Interviewer: The target is a bacterial DUF5680 domain-containing protein, with this sequence: MRTFAHRLPPSCRTRQLEYRDGLFFYRGVYVGMGYFVGQEIVYYEDQPGWSMSYAGGVVPAISNRVEIGTIYIFLRMALRHVPADQPYRGPQLFRDGLYLYTNHSQGTLDDFSGHEIIACDQHKVYELQYAGGFLR

The starting nanobody, numbered sequentially like the target, is: QVQLVETGGGLVQAGGSLRLSCATSGFTFSNFDLGWYRQAPGKERELVASIDSDGITYYADSVKGRFTISRDNAKNTISLEMNSLKPDDTAVYYCNIELPFGRPASNWGQGTQVTVSS

Predicted starting complex, target first:
């Protein structure tokens, strides 16, 4: 474990969000910064009913903090255009300036997977994989 | 139980000002990013402004320089100060919590109507 610990970054962020809306309870947890992994779980009447897991981030060649920040500002813009029929990730396509977000998904809310990419001036700068569905 | 209650809407002349308020409860306010959205008749709901848990703000291009979002962690409220209003700002305005990376939660309040006459 000491060799693994020496490879960890000096700071590693964990974010946890929880709220209740009627019979639904949401929990979201993610860890990381430039590269991150996370999970969302929706409970119905206190039983786990739906979940999504994701992993990805800015490509390894980009380590500049300002550049990474700009990519995540763009990601936030894209994810605010979430389609009503696929509310778990972003739209099929979103562009602002030199940045292009694309999202290729398969399935529906009950059983899905997908892959999102951000390109800047036609070069990939970010990618993320996700999957989820109803739990049974 | 999460609750979001929008107030402060009304009828105002073009060039006028309004201040919207969103009272929240049922979640740890300081942990969440929040945003103001609007929906005009026949159009999709669009983001107007957002403020993260650290107080960093974002504005849609159509309102930049005219609108100001703020948060009060002691009162669990966010506000939208709207100046130099235009008829195109006419819409129902909603606040909402944002899930990771700016995705709005699926539940919406009643909203508050803003009508700007020419």
């Amino acid at each position: 474990m000491r060799t693994f610990a020496h490879r960890l970054p000096p700071s590693c962020r964990t974010r946890q969000l929880e709220y209740r809306d009627g019979l639904f309870f949401y929990r979201g947890v993610y860890v990381g910064m430039g590269y991150f992994v996370g999970q969302e779980i929706v409970y119905y009447e206190d039983q786990p009913g739906w979940s999504m897991s994701y992993a990805g981030g800015v490509v390894p060649a980009i380590s500049n903090r300002v550049e990474i920040g700009t990519i995540y500002i763009f990601l936030r813009m894209a994810l605010r255009h979430v389609p009503a029929d696929q509310p778990y990730r972003g739209p099929q396509l979103f562009r602002d300036g030199l940045y292009l977000y694309t999202n290729h998904s398969q399935g529906t809310l009950d059983d899905f997977s997908g892959h999102e990419i951000i390109a800047c001036d036609q070069h990939k700068v970010y990618e993320l994989q996700y999957a989820g569905g109803f739990l049974r | 139980q999460v609750q979001l209650v929008e107030t402060g809407g009304g009828l105002v002349q073009a060039g006028g000002s309004l201040r919207l308020s969103c009272a929240t409860s049922g979640f740890t306010f300081s942990n969440f990013d929040l945003g103001w959205y609007r929906q005009a008749p026949g159009k999709e709901r669009e983001l107007v402004a957002s403020i993260d848990s650290d107080g960093i703000t974002y504005y849609a291009d159509s309102v930049k320089g005219r609108f100001t979002i703020s948060r009060d962690n002691a009162k669990n409220t966010i506000s939208l100060e709207m100046n130099s209003l235009k008829p195109d700002d006419t819409a129902v305005y909603y606040c909402n919590i944002e899930l990771p990376f700016g995705r709005p939660a699926s539940n919406w309040g009643q909203g508050t109507q803003v009508t700007v006459s020419s």

Designer: All the structures and binding effects here are computed from modelled interfaces, not measured.

Interviewer: The first candidate has F32K, in the binder's CDR1. What happens?

Designer: It is predicted to be harmful. An aromatic ring gives way to a flexible, charged chain, but neither version settles into a reliable pose, so contacts cannot explain the result. The starting design remains the baseline.

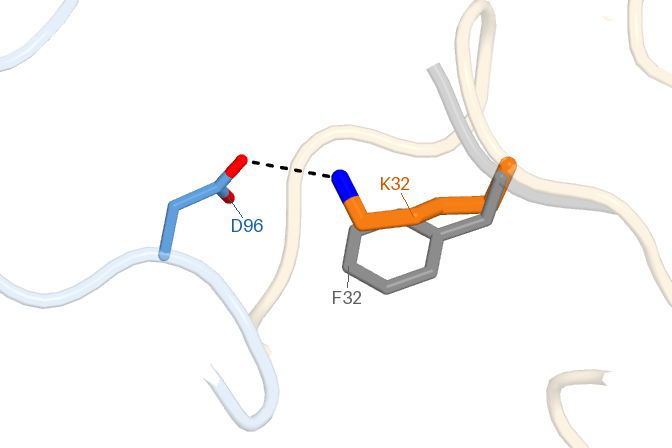
F32K near target D96, with the old binder overlaid on the new pose; in the close-ups, old side chains are gray, new ones orange and target residues blue. Throughout, dashed lines are the polar contacts of just the one model drawn; the discussion ignores those that don't recur across predictions.

Interviewer: What about N107H, in CDR3?

Designer: Predicted affinity increases greatly, and this becomes the baseline. With asparagine there is no dependable pose. Histidine hydrogen-bonds to the target's D21 and packs against it. Offering both a polar group and a flat ring may help anchor this end of the loop.

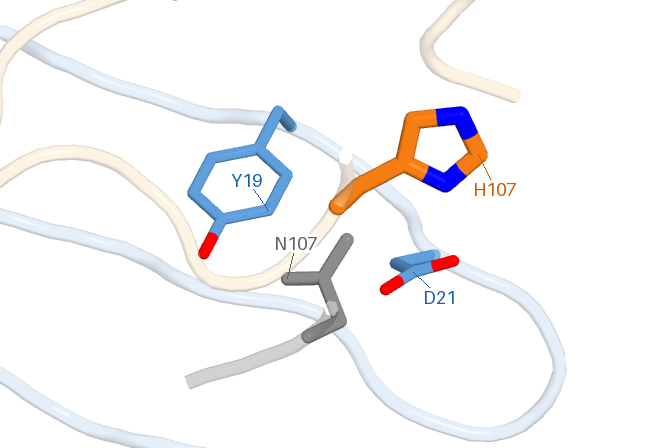
N107H with target Y19 and D21.

Interviewer: How does N31T fare, back in CDR1?

Designer: It is predicted to be neutral, and the baseline stays. Asparagine hydrogen-bonds to the backbone of target Q16, while threonine only grazes the strand at R15, Q16 and L17. That bond appears dispensable.

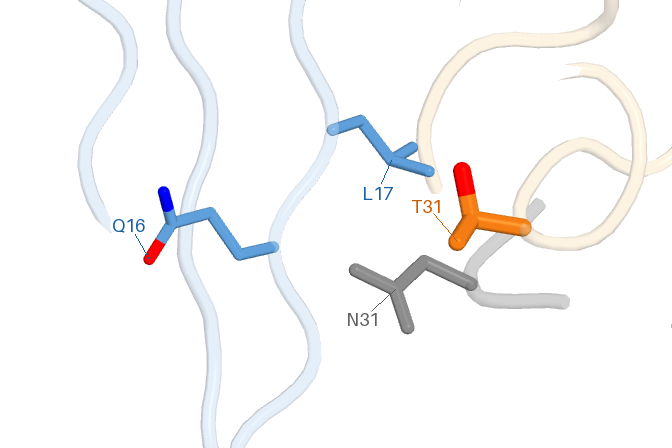
N31T with target Q16 and L17.

Interviewer: And F27I in CDR1, together with D52Q in CDR2?

Designer: This candidate scores above the baseline, so both mutations carry forward alongside H107. Position 27 is peripheral: phenylalanine brushes target E18 and Y19, and isoleucine brushes only Y19. At 52, aspartate has no consistent contact, whereas the longer glutamine hydrogen-bonds to R76 on a target helix. That added reach is a plausible explanation, but neither mutation is tested alone.

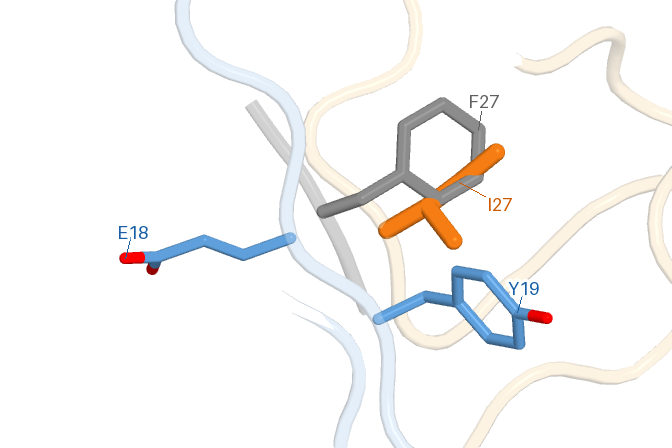
F27I with target E18 and Y19.

Interviewer: What does D33S do in CDR1?

Designer: It is predicted to be deleterious, so D33 stays. Aspartate forms a salt bridge with target R76, which the small, uncharged serine hardly reaches. Losing that charge pairing is the likely cost.

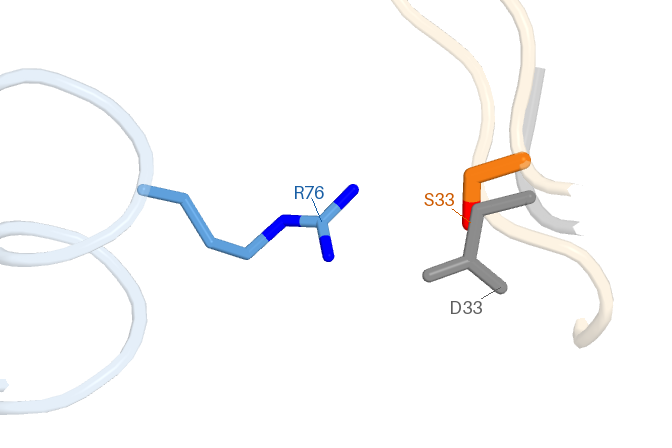
D33S with target R76.

Interviewer: Suppose CDR3 takes both F101N and R103Q.

Designer: Predicted affinity decreases sharply, and neither is kept. In the baseline, F101 nestles against target Y30, F36, Y54 and L75. R103 forms a salt bridge with target E40, hydrogen-bonds to the backbone of Y88 and packs against that residue. With two neutral amides replacing the ring and the charge, no reliable pose emerges. This candidate cannot tell us how to divide the blame.

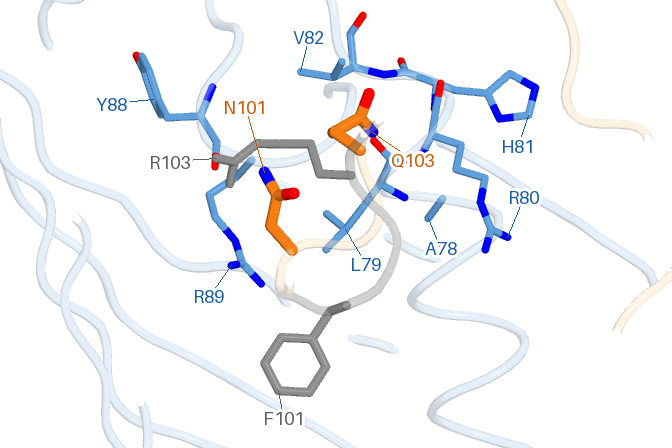
F101N and R103Q overlaid on the earlier pose, with target residues including L79, R80 and Y88.

Interviewer: What comes of L99M, in the same loop?

Designer: It scores far below the baseline, so leucine stays. Both side chains pack against target Y19 and Y26, though the candidate loses the hydrogen bond from binder Q52 to target R76. Branched leucine may seat the loop better than flexible methionine, but the contacts do not fully explain so large a drop.

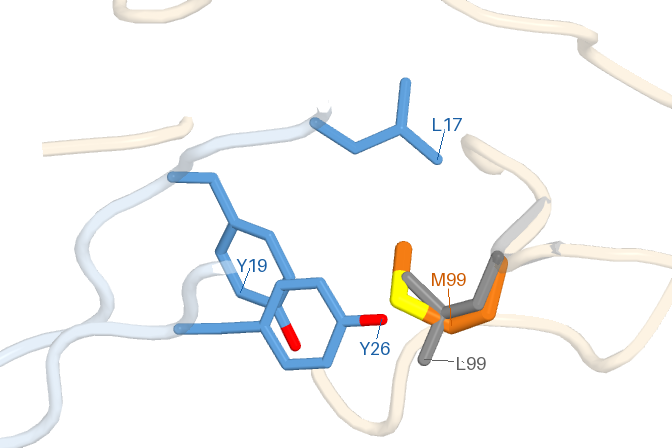
L99M with target L17, Y19 and Y26.

Interviewer: How about I97E with P104W, both in CDR3?

Designer: The pair is predicted to be very harmful and is dropped. Originally, I97 packs against target Y19, and P104 lightly touches R80. The candidate adopts a different pose, with the backbone of E97 hydrogen-bonded to target R76 and W104 against L17. Putting charge at a hydrophobic contact, or replacing a rigid proline with a bulky ring, could each upset the original fit.

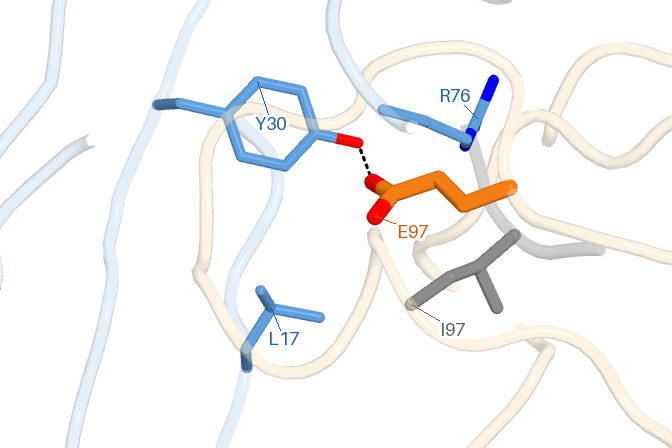
I97E with target L17, Y30 and R76, the old binder overlaid on the new pose.

Interviewer: Next comes Y58L in CDR2, with H107S in CDR3.

Designer: Predicted affinity decreases, and the baseline holds. Tyrosine covers target I73 and M77, while leucine reaches only M77. Serine keeps the hydrogen bond to target D21 but lacks histidine's packing. Elsewhere, binder Q1 gains a hydrogen bond to D21, and binder F32 packs on target Y19 as A105 loses that contact. Both mutations remove a ring and some packing, so either could contribute.

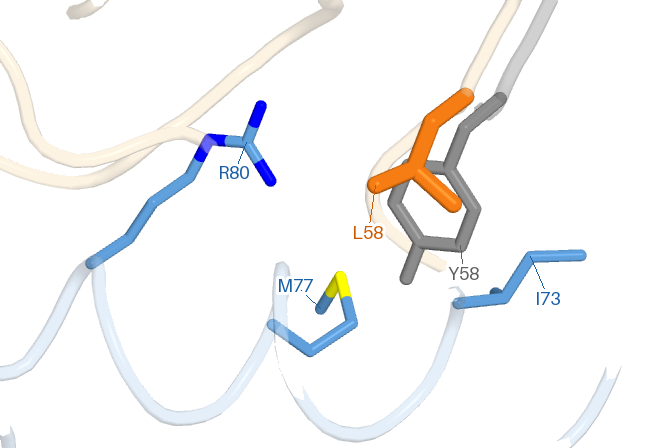
Y58L with target I73, M77 and R80.

Interviewer: What does R103F do on its own?

Designer: It is predicted to be strongly deleterious, so arginine stays. No trustworthy pose remains. Phenylalanine could in principle pack against target Y88, but its side chain can supply neither the salt bridge to E40 nor a hydrogen bond. Bulk alone seems insufficient here.

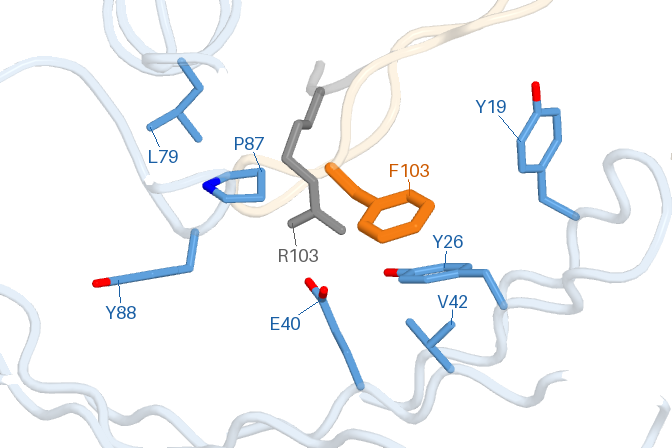
R103F with target residues including E40, P87 and Y88.

Interviewer: And S106D, further along CDR3?

Designer: This one is predicted to be harmless, with no real gain, and is not adopted. Serine skims target Y19, aspartate skims Y19 and D21, and binder Q1 picks up a hydrogen bond to D21. Such slight contact probably explains why an added charge is tolerated.

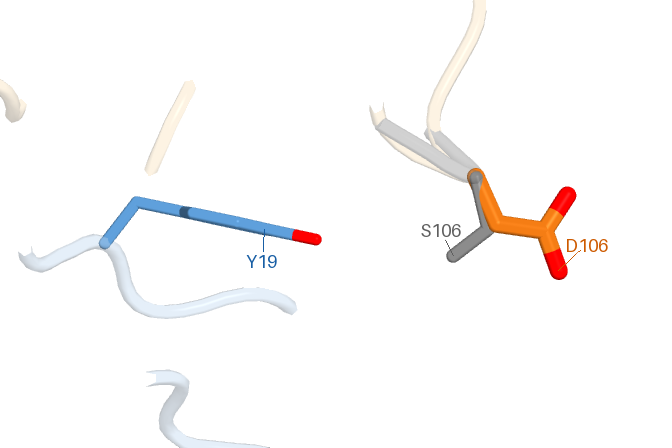
S106D with target Y19.

Interviewer: What if F101 becomes histidine, F101H?

Designer: It scores about level with the baseline, which keeps phenylalanine. Histidine still packs against target Y30 and F36, though no longer against Y54 or L75. A smaller, more polar ring apparently suffices, suggesting that the contacts with those first two aromatics matter most.

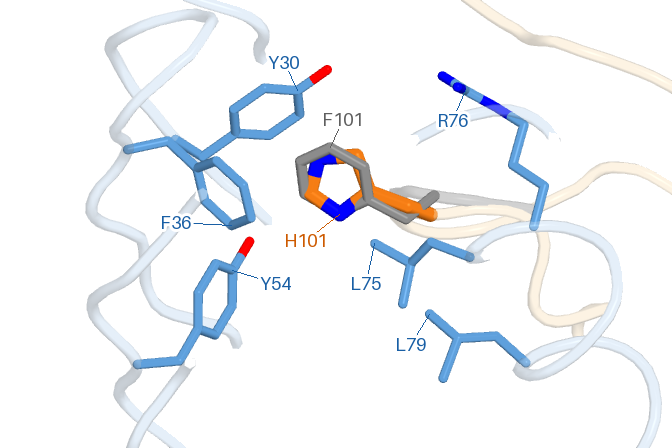
F101H with target residues including Y30, F36, Y54 and L75.

Interviewer: How does R103S compare?

Designer: Predicted affinity decreases steeply, so it is set aside. Serine hydrogen-bonds to target E40, including through its backbone, but the salt bridge and Y88 contacts are gone. The pose shifts: binder Y37 engages target R80 and binder L99 meets L17, while binder Q1 and V2 lose contacts with target R20, D21 and G22. Together with R103F, this suggests the site needs arginine's combination of reach, charge and hydrogen bonding.

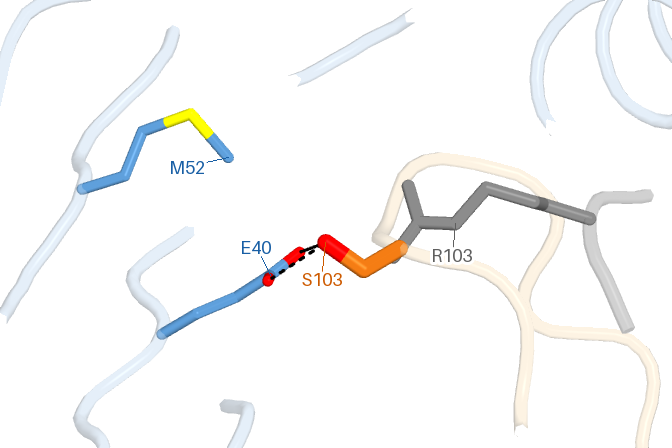
R103S with target E40 and M52, the old binder overlaid on the new pose.

Interviewer: What about two tyrosines, S53Y in CDR2 and G102Y in CDR3?

Designer: The candidate scores far below the baseline, and neither carries forward. S53 only grazes target R15, while Y53 packs against it. G102 makes a backbone hydrogen bond to target R80, which Y102 trades for packing on L79 and R80. The pose moves, giving binder F32, Y58 and P100 new packing but again costing Q1 and V2 contacts with target residues 20 to 22. The loop may need glycine's compactness, although the two mutations cannot be separated.

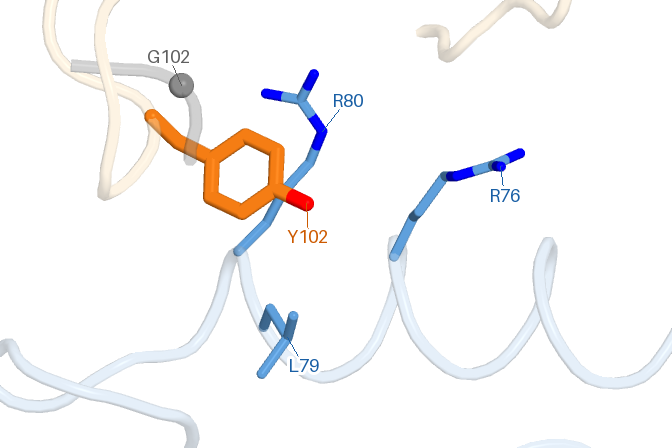
G102Y with target R76, L79 and R80, the old binder overlaid on the new pose.

Interviewer: What happens when H107N restores the starting residue?

Designer: The reversal is predicted to be harmful, so histidine stays. Asparagine hydrogen-bonds to target D21 but does not pack against it. As in the candidate containing H107S, binder F32 gains packing on target Y19 and A105 loses it. This single mutation supports the idea that histidine provides more than a hydrogen bond.

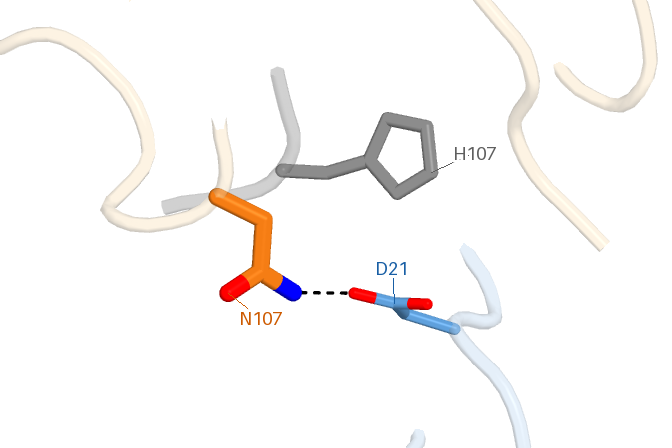
H107N with target D21.

Interviewer: And A105L combined with H107Y, in CDR3?

Designer: Predicted affinity decreases greatly, and the baseline is unchanged. A105 normally packs against target Y19, with H107 against D21. With both enlarged, the binder has no convincing pose. Crowding along that target strand is plausible, but either mutation could be responsible.

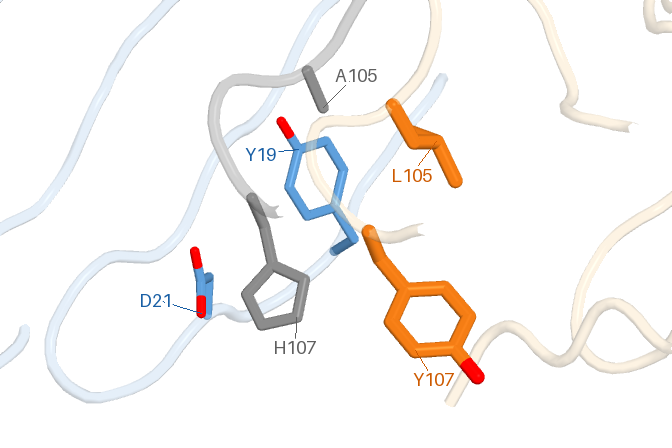
A105L and H107Y with target Y19 and D21.

Interviewer: What does F101R do?

Designer: It is predicted to be highly deleterious and is not kept. Arginine hydrogen-bonds to the backbone of target M33 and packs against F36, Y72 and L75, but loses phenylalanine's contacts with Y30 and Y54. Binder L99 also comes off target Y19. Since histidine is tolerated, the problem is probably a long, charged chain in a site suited to a compact aromatic ring.

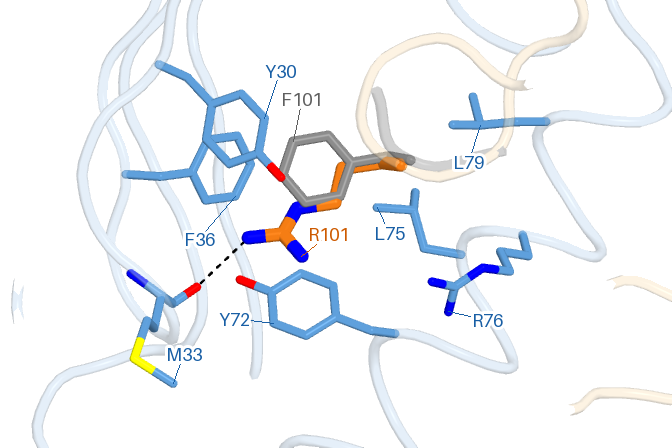
F101R with target residues including Y30, M33, F36, Y72 and L75.

Interviewer: Which design comes out best overall?

Designer: The one carrying F27I, D52Q and N107H. It scores far above the start, with moderate confidence in its modelled interface. Its sequence is: QVQLVETGGGLVQAGGSLRLSCATSGITFSNFDLGWYRQAPGKERELVASIQSDGITYYADSVKGRFTISRDNAKNTISLEMNSLKPDDTAVYYCNIELPFGRPASHWGQGTQVTVSS

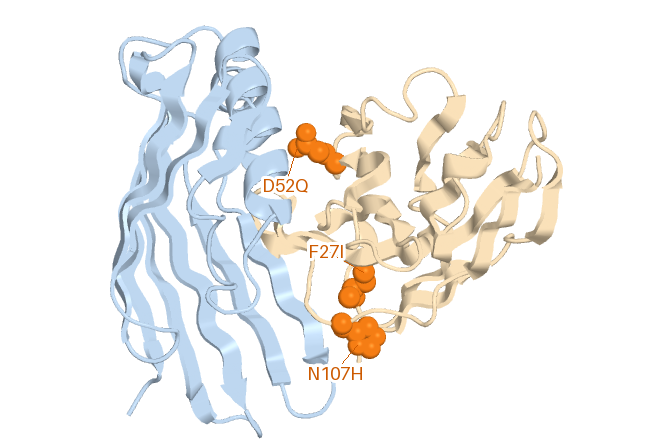
The final complex, with the target pale blue, the binder pale orange and side chains that differ from the start as orange spheres.

Interviewer: So what does this target want from a binder?

Designer: The predictions favor a CDR3 that combines close packing with well-placed polar groups. They favor leucine at 99 against target Y19 and Y26, an aromatic ring at 101 against Y30 and F36, arginine at 103 for E40 and Y88, and histidine at 107 for D21.

On the target's helix, they favor an acidic residue at binder position 33 facing R76. Binder Q52 also bonds to R76, Y58 covers I73 and M77, and G102 bonds to R80, though the evidence for these comes from paired mutations. In the model, binder S50 and E98 engage R80 too, and Q1 and V2 hold target residues 20 to 22, but none of these is varied.

Binder positions 31 and 106 tolerate the substitutions tried. The predictions argue against replacing R103, removing the charge at 33, or putting methionine at 99 or arginine at 101. They also caution against added bulk at 102, 104, 105 and 107, although those enlargements appear only in pairs. New contacts do not make up for losing the predicted pose.